The target was a bacterial NIPSNAP domain-containing protein.

Target sequence: MDWGLHERKEGAMIVELRTYRLKAGCCEAFLEAFRAKSMPAHAEIGMKIAGPWVSLEEPDTFFFMRGFPDMESREPMKAKFYEGELWKRELEAQLMPMIVSYEVVLVEMREDGVKWT

Starting nanobody, numbered sequentially along the chain: QVQLQESGGGLVQPGGSLRLSCAASGSISSVNSVGWYRQAPGKQREPVAISTSDGTTNYAEPVKGRFTISRDNAQNKVYLQMNSLKPEDTAVYYCWLMKFRYDFLSWGQGTQVTVSS

Structure prediction before any mutation:
């Protein structure tokens, strides 16, 4: 073998750092659906989630991370969720009206530095 | 990349009506959501009306019953019919569209709506 297995123990992954700003009073309802429906569906597809975390300073604002094994898998995995029946039949209509804005920052990150769910 | 251009704004008396139009440079039949946001002086942008891909519409409480969003997928246009206008509706109105799968968000340049006697 080679020397190394290498940097293969590195556990690098591609992570979306996501910030969501919601309509006033909507954060609890949004996160209820997020935890109950979005997170399990993400896990089933193989997307990792860390969070959600509610902002201590900005009302109705929360954060989470969505992790992928590599850049090539990101689009297909997101497609499985957003083209799936849960999103199309239920979550889009439920969640979109609550969102004022959101931001995504894409980074490379070590998997072992975050507690994934 | 889809470009958006709003039109139809202007000065109108309280109780009057305006119809905003948003022309897209590409197909809107495949996007997850289209909608209208507004920004009044000194305030953050806020959602006004959203149409999701399943045909569901949602409205901000201050405009519910007075505003109607619609879209024409054949002409790649989104409309906002605004009736019973109030001085509080004075703002720059922005059209937007989003494909969540790609975190693609496009905004128009905005059209000014002014409601005053």
């Amino acid at each position: 073998m080679d020397w190394g297995l290498h940097e293969r123990k590195e556990g690098a992954m591609i992570v979306e750092l996501r910030t969501y700003r919601l309509k006033a009073g909507c954060c609890e309802a949004f996160l209820e659906a997020f935890r109950a429906k979005s997170m399990p569906a993400h896990a089933e597809i193989g997307m990792k989630i860390a969070g959600p975390w509610v902002s201590l300073e900005e009302p109705d604002t929360f954060f989470f991370m969505r992790g992928f094994p590599d850049m090539e898998s990101r689009e297909p995995m997101k497609a499985k969720f957003y083209e799936g029946e849960l999103w199309k039949r239920e979550l889009e209509a439920q969640l979109m009206p609550m969102i004022v804005s959101y931001e995504v920052v894409l980074v490379e990150m070590r998997e072992d530095g975050v507690k994934w769910t | 990349q889809v470009q958006l251009q709003e039109s139809g704004g202007g000065l109108v008396q309280p109780g009057g009506s305006l119809r905003l139009s948003c022309a897209a440079s590409g197909s809107i039949s495949s996007v997850n959501s289209v909608g209208w946001y507004r920004q009044a002086p000194g305030k953050q942008r806020e959602p006004v009306a959203i149409s999701t891909s399943d045909g569901t519409t949602n409205y901000a409480e201050p405009v519910k019953g007075r505003f109607t969003i619609s879209r024409d997928n054949a002409q790649n246009k989104v409309y906002l019919q605004m009736n019973s206008l109030k001085p509080e509706d004075t703002a720059v109105y922005y059209c937007w569209l989003m494909k969540f799968r790609y975190d693609f968000l496009s905004w128009g340049q905005g059209t000014q709506v002014t409601v005053s006697s």

All structures and verdicts on binding here came from prediction, and none from measurement.

The first mutant changed N to K at position 58 and D to E at position 103, and it was far inferior by the score. No reliable pose was found. In the parent, here the starting nanobody, N58 of CDR2 lay against target P97, while D103 of CDR3 formed salt bridges with target R18, R74 and K78. Glutamate kept the charge but reached one carbon farther, and lysine brought a charge near a nonpolar ring. Either could have upset the fit.

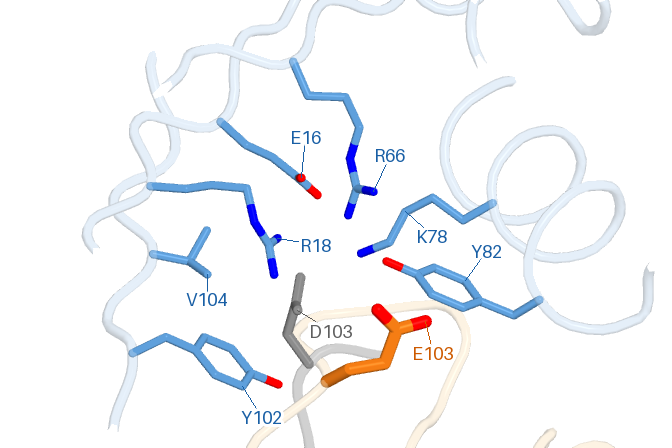
D to E at position 103 near target R18, K78 and Y102, with the old side chain gray, the new one orange and target residues blue. The close-ups each come from a single predicted structure, whose polar contacts are dashed; the text follows the consensus of the predictions, so the two can differ.

Changing D to Y at position 54 and N to V at position 58 gave a mutant expected to be a stronger binder. In CDR2, D54 had only grazed target K88 and A93, whereas tyrosine rested against K88. Valine kept the contact with target P97 and added A93, and the binder's framework P47 also reached P97. Better nonpolar coverage of this helical surface probably helped, though the credit could not be divided. This mutant became the parent.

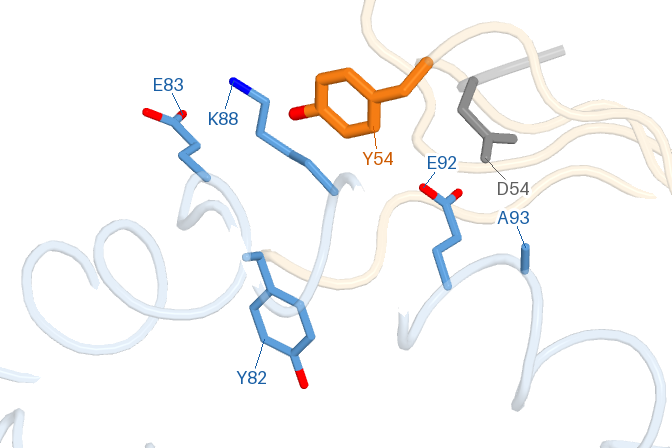
D to Y at position 54, with target K88, E92 and A93.

With S to L at position 33, in CDR1, the mutant was predicted to be a much weaker binder. Serine had donated a hydrogen bond to target E92. Leucine could not do so and needed more room, which may explain why no dependable pose emerged.

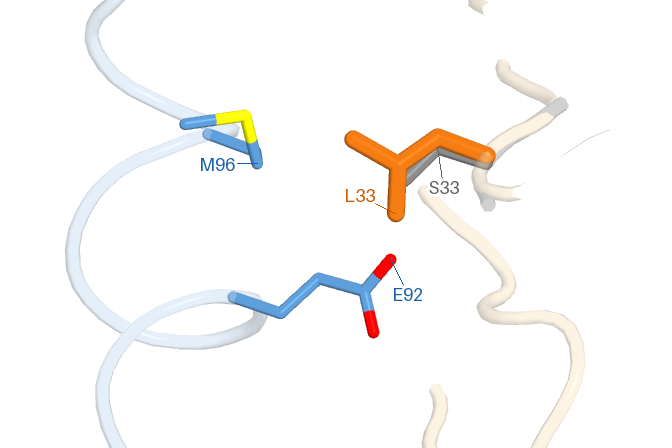
S to L at position 33, beside target E92 and M96.

A mutant combining R to Y at position 101 with D to W at position 103 was inferior by the score. The binder's R101 had formed salt bridges with target E75 and E83, close to the ionic contacts of D103. Two bulky aromatics now replaced two charged CDR3 residues, and the complex could not be modelled with confidence, leaving the part of each change unknown.

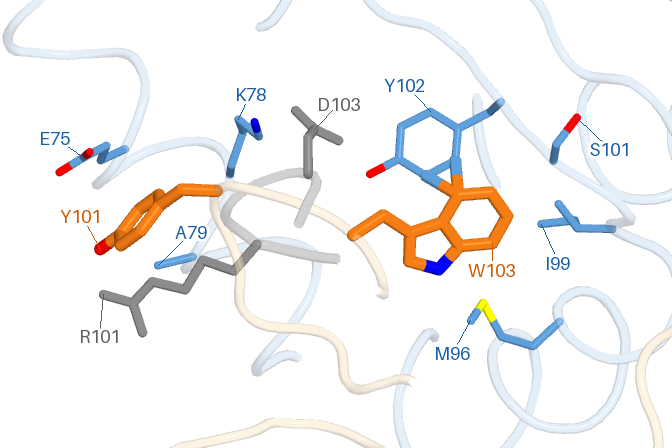
R to Y at position 101 and D to W at position 103, with target E75, K78 and Y102.

Y to H at position 54, together with D to N at position 103, was expected to make a far weaker binder. Its placement was uncertain. Histidine offered target K88 a smaller ring than tyrosine had. Asparagine kept the shape of aspartate without its charge, so lost attraction to target R18, R74 and K78 was a plausible cause, though not an isolated one.

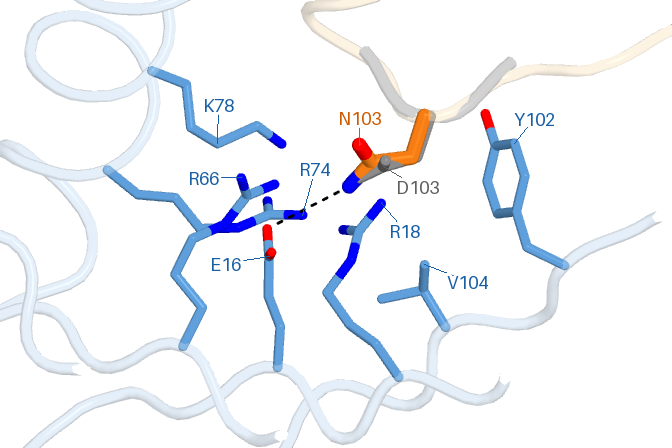
D to N at position 103, among target R18, R74 and K78.

The next mutant carried T to S at position 56 and F to G at position 100. By the score it was greatly inferior, and it lacked a trustworthy pose. In CDR2, T56 had touched target A93. In CDR3, F100 had nestled among target Y82, W87, M96, I99 and Y102. Both changes removed nonpolar surface, a methyl group in one case and a whole side chain in the other.

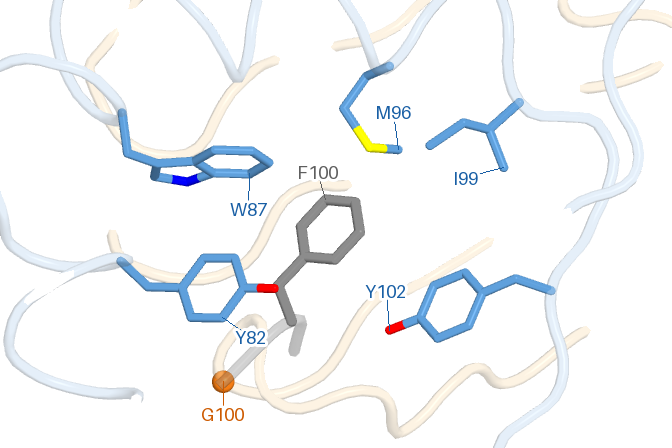
F to G at position 100, overlaid on the parent's pose, with target Y82, W87, M96, I99 and Y102.

A weaker binder was predicted when V to I at position 58 was paired with R to G at position 101. Isoleucine met target A93 and P97 just as valine had. Glycine kept a backbone hydrogen bond to target K78 but gave up the contacts with E75, A79 and E83. The binder's T56 also left target A93, and its D103 lost a hydrogen bond to target Y102. Glycine may have loosened CDR3, but the pair did not show that arginine itself was needed.

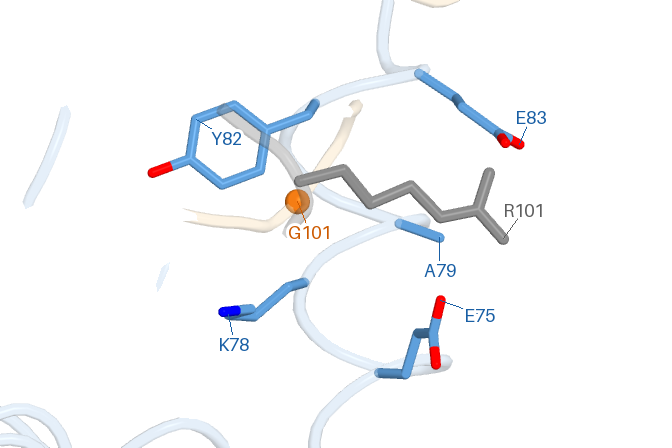
R to G at position 101, with target E75, K78, A79 and E83.

On its own, F to G at position 100 was far inferior by the score. No credible pose remained, so removing this side chain was damaging even with the binder's T56 intact. The ring had presumably anchored CDR3 in the hydrophobic patch around target Y82, W87 and M96.

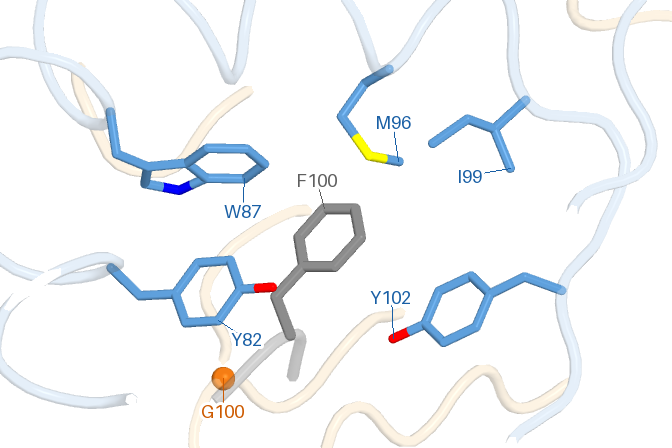
F to G at position 100, set on the parent's pose beside target Y82, W87 and M96.

The mutant with R to V at position 101 and D to Y at position 103 was expected to be a much weaker binder. It could not be placed reliably. Both side chains lost their salt bridges, and tyrosine put a large neutral ring where a small acid had faced target R18, R74 and K78. Valine's share in the result was unresolved.

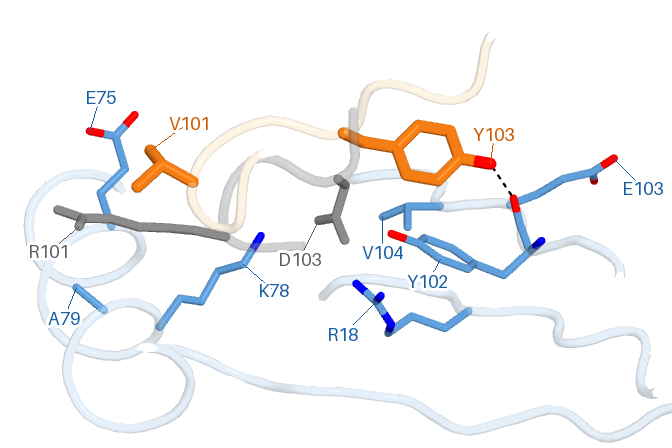
R to V at position 101 and D to Y at position 103, near target R18, E75, K78 and Y102.

Combining N to T at position 32 with F to G at position 100 produced a mutant inferior by the score. N32 of CDR1 had only brushed target E92. The pose was again doubtful, and threonine evidently did not make up for the missing aromatic ring.

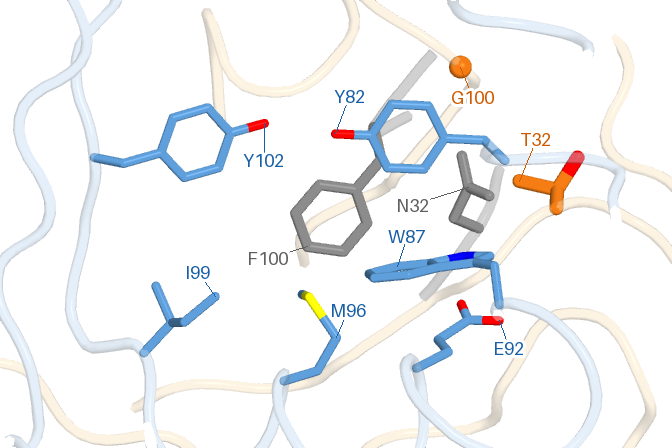
N to T at position 32 and F to G at position 100, with target Y82, W87, E92 and M96.

For S to R at position 33 with R to K at position 101, the prediction was a far weaker binder. Arginine could in principle have paired with target E92, and lysine preserved the charge facing target E75 and E83, yet no convincing complex formed. Given the earlier result with leucine, crowding at position 33 seemed a likely contributor.

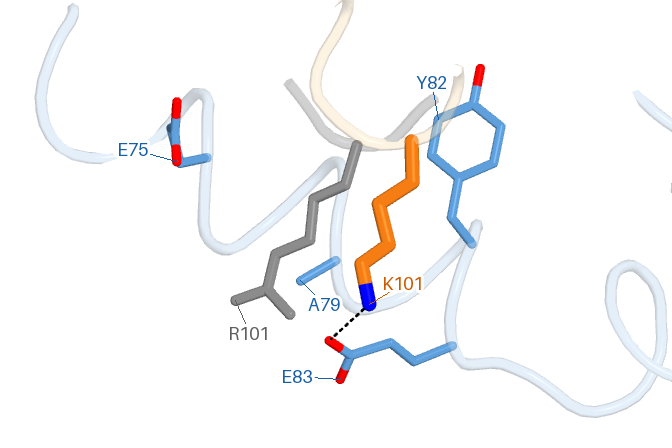
R to K at position 101, with target E75, A79 and E83.

S to G at position 33 and Y to H at position 54 together proved inferior by the score. Histidine still lay against target K88. Glycine, however, lost serine's hydrogen bond to target E92 and only skimmed E92 and M96, while the binder's D103 lost its hydrogen bond to target Y102. This suggested that the serine hydroxyl mattered as well as its small size, although histidine may have contributed.

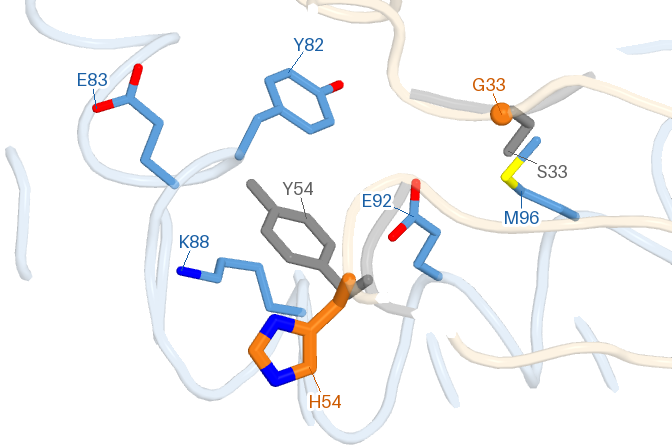
S to G at position 33 and Y to H at position 54, with target K88, E92 and M96.

Y to L at position 54 and M to F at position 98 yielded a mutant superior by the score. Leucine touched target R89 as well as K88, probably using the hydrocarbon stems of these basic residues. In CDR3, phenylalanine kept methionine's contact with target Y102 and made it an aromatic one. The binder's T52 took over target A93 from T56, and its S53 gained a backbone hydrogen bond to target E92. Both changes passed into the new parent, their separate effects unknown.

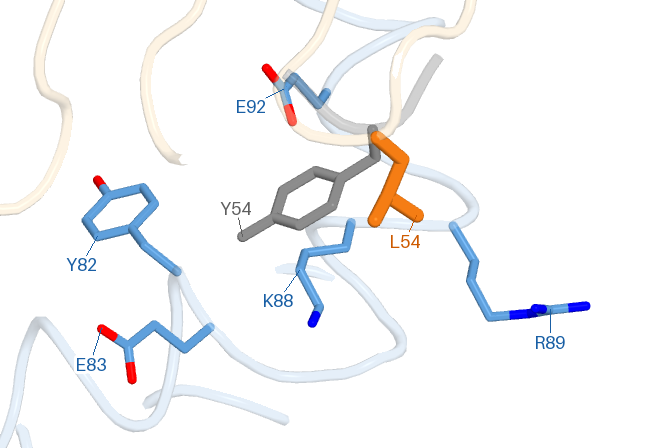
Y to L at position 54, beside target K88, R89 and E92.

In this parent, S to L at position 33 was expected to give a much weaker binder. Leucine pressed against target E92 and M96, but serine's hydrogen bond was gone, as was a contact between framework Q44 and target V100. Covering a carboxylate with hydrocarbon was apparently a poor exchange for bonding to it.

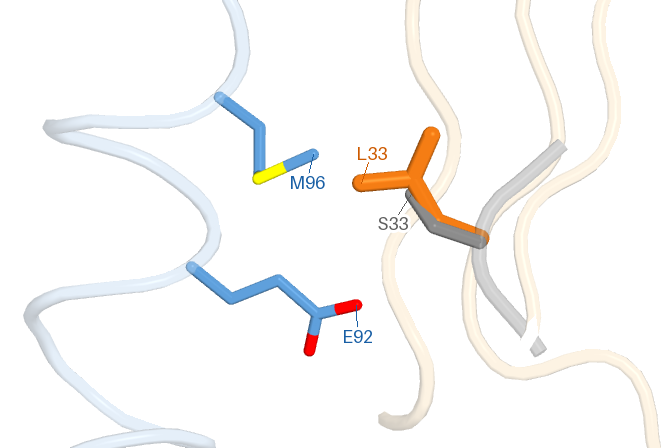
S to L at position 33, with target E92 and M96.

A mutant with S to K at position 53 and D to I at position 103 came out far inferior by the score, with no secure pose. S53 of CDR2 had held target E92 through both its backbone and its hydroxyl, a close fit that lysine might not reproduce. Isoleucine offered no charge to target R18, R74 or K78. Either loss could have been responsible.

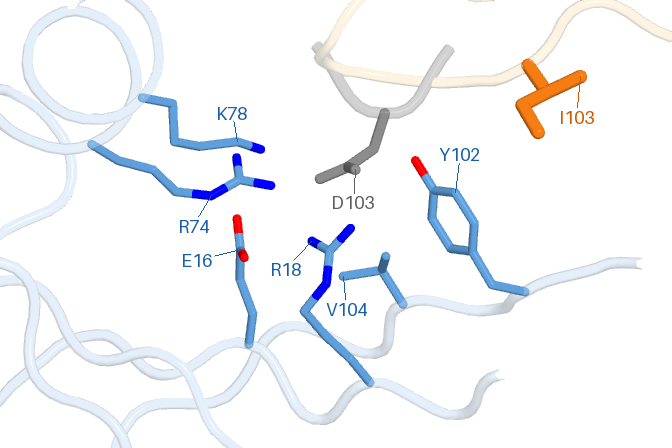
D to I at position 103, superimposed on the parent's pose, with target R18, R74, K78 and V104.

Changing S to Y at position 33 and W to F at position 96 led to a mutant predicted to be a far weaker binder. Its position on the target was unresolved. W96, at the base of CDR3, had contacted target M96, and phenylalanine offered less surface there. Tyrosine had a hydroxyl, but probably held it too far out to replace serine's bond to target E92.

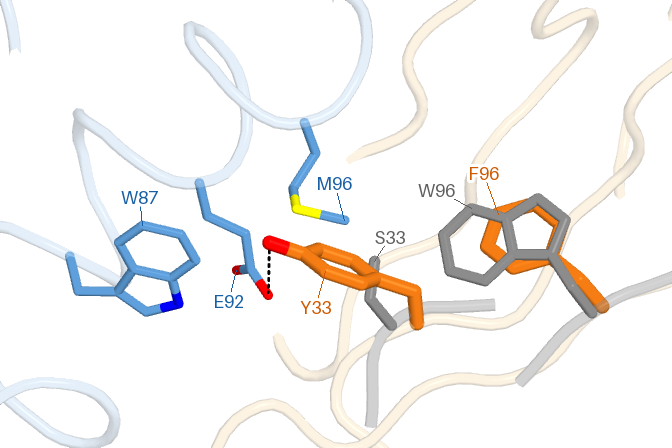
S to Y at position 33 and W to F at position 96, with target W87, E92 and M96.

The single change of R to E at position 101 was far superior by the score. Arginine's salt bridges to target E75 and E83 disappeared, and glutamate merely lay against E75, a like charge. Those contacts did not explain the gain, but the neighbouring residues offered a clue. The binder's F98 added target Y82 and W87, while its F100 left target W87 and E92, lay along K78, A79, Y82 and E83, and took over the backbone hydrogen bond to K78. The benefit probably came from this reseating of CDR3. The mutant became the parent.

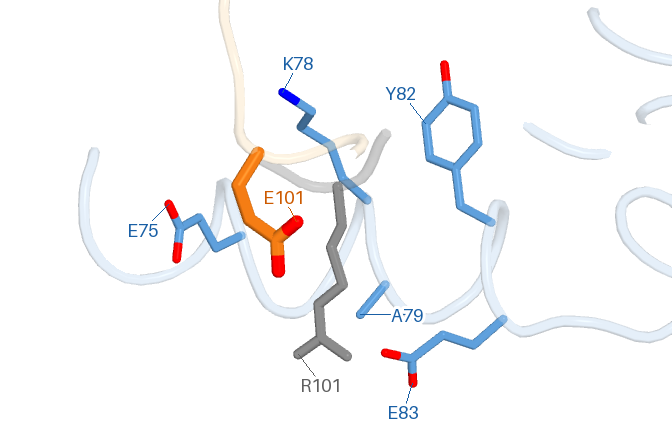
R to E at position 101, with target E75, K78, Y82 and E83.

Applied to that parent, S to L at position 33 was predicted to make a much weaker binder. Leucine traded the hydrogen bond to target E92 for contact with E92 and M96, and the nanobody shifted. Binder F100 reached target M96 and binder D103 paired with target K78, but framework Y37 lost target I99 and V100, and binder F98 lost target Y82. Extra bulk seemed to have levered the interface out of place.

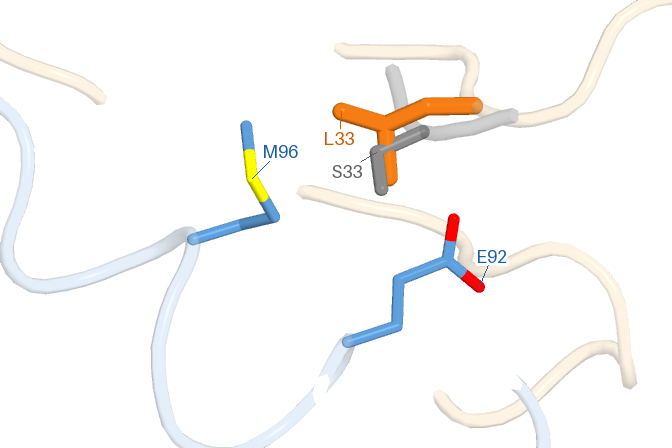
S to L at position 33, next to target E92 and M96.

F to R at position 100 left the mutant greatly inferior by the score. Phenylalanine had lain along the target helix from K78 to E83, whereas arginine made only glancing contact with E75, Y82 and E83 and lost the backbone bond to K78. Binder F98 lost target W87, and binder Y102 and D103 lost their backbone bonds to target Y102 and V104, although binder F104 gained one to target Y102. The ring apparently supported the whole loop in a way that a flexible cation could not.

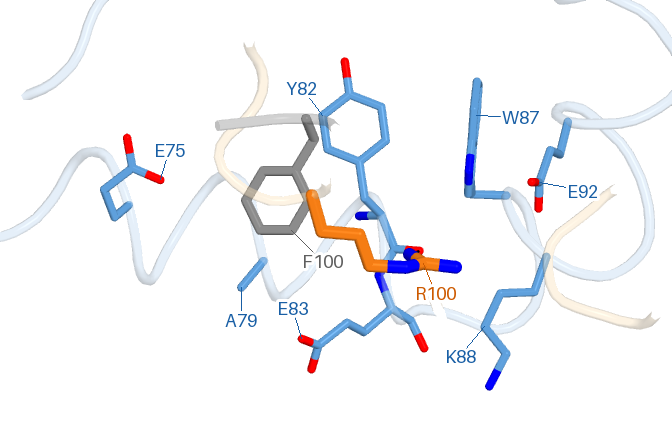
F to R at position 100, with target E75, A79, Y82 and E83.

The best design was the mutant that introduced E101. It differed from the start by D to L at position 54, N to V at position 58, M to F at position 98 and R to E at position 101. Its interface was modelled with confidence, and it was expected to be a far stronger binder than the starting nanobody.

Best sequence: QVQLQESGGGLVQPGGSLRLSCAASGSISSVNSVGWYRQAPGKQREPVAISTSLGTTVYAEPVKGRFTISRDNAQNKVYLQMNSLKPEDTAVYYCWLFKFEYDFLSWGQGTQVTVSS

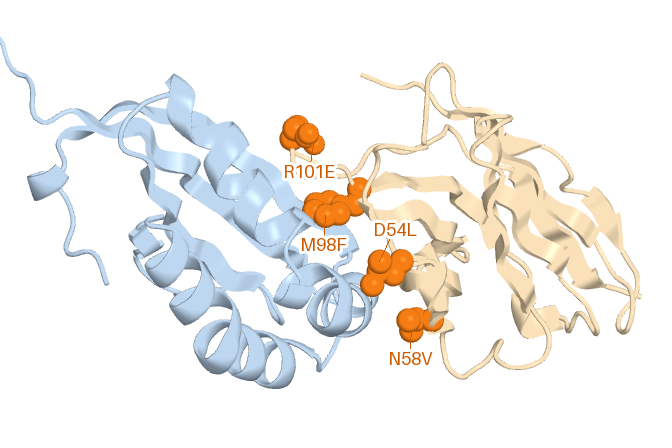
The whole final complex, with the target pale blue, the binder pale orange and side chains that differ from the start as orange spheres.

Against this target, the predictions favored aromatic rings at binder positions 98 and 100, covering target Y82, W87, M96 and Y102 and the helix around A79. They favored small hydroxyl side chains facing target E92, clearly at binder position 33 and more tentatively at 53. Nonpolar residues at binder positions 54 and 58 suited target K88, R89, A93 and P97, although each arrived with another change. Framework Y37 and the backbone of binder residues 102 and 103 held the target segment from I99 to V104. Aspartate at binder position 103 paired with target R74, and every mutant replacing it fared worse, though none tested it alone. At position 101, glutamate was preferred to arginine despite the lost salt bridges.

The predictions argued against bulk at binder position 33, against removing the ring at 100, and against choosing a charge simply because its opposite lay nearby on the target.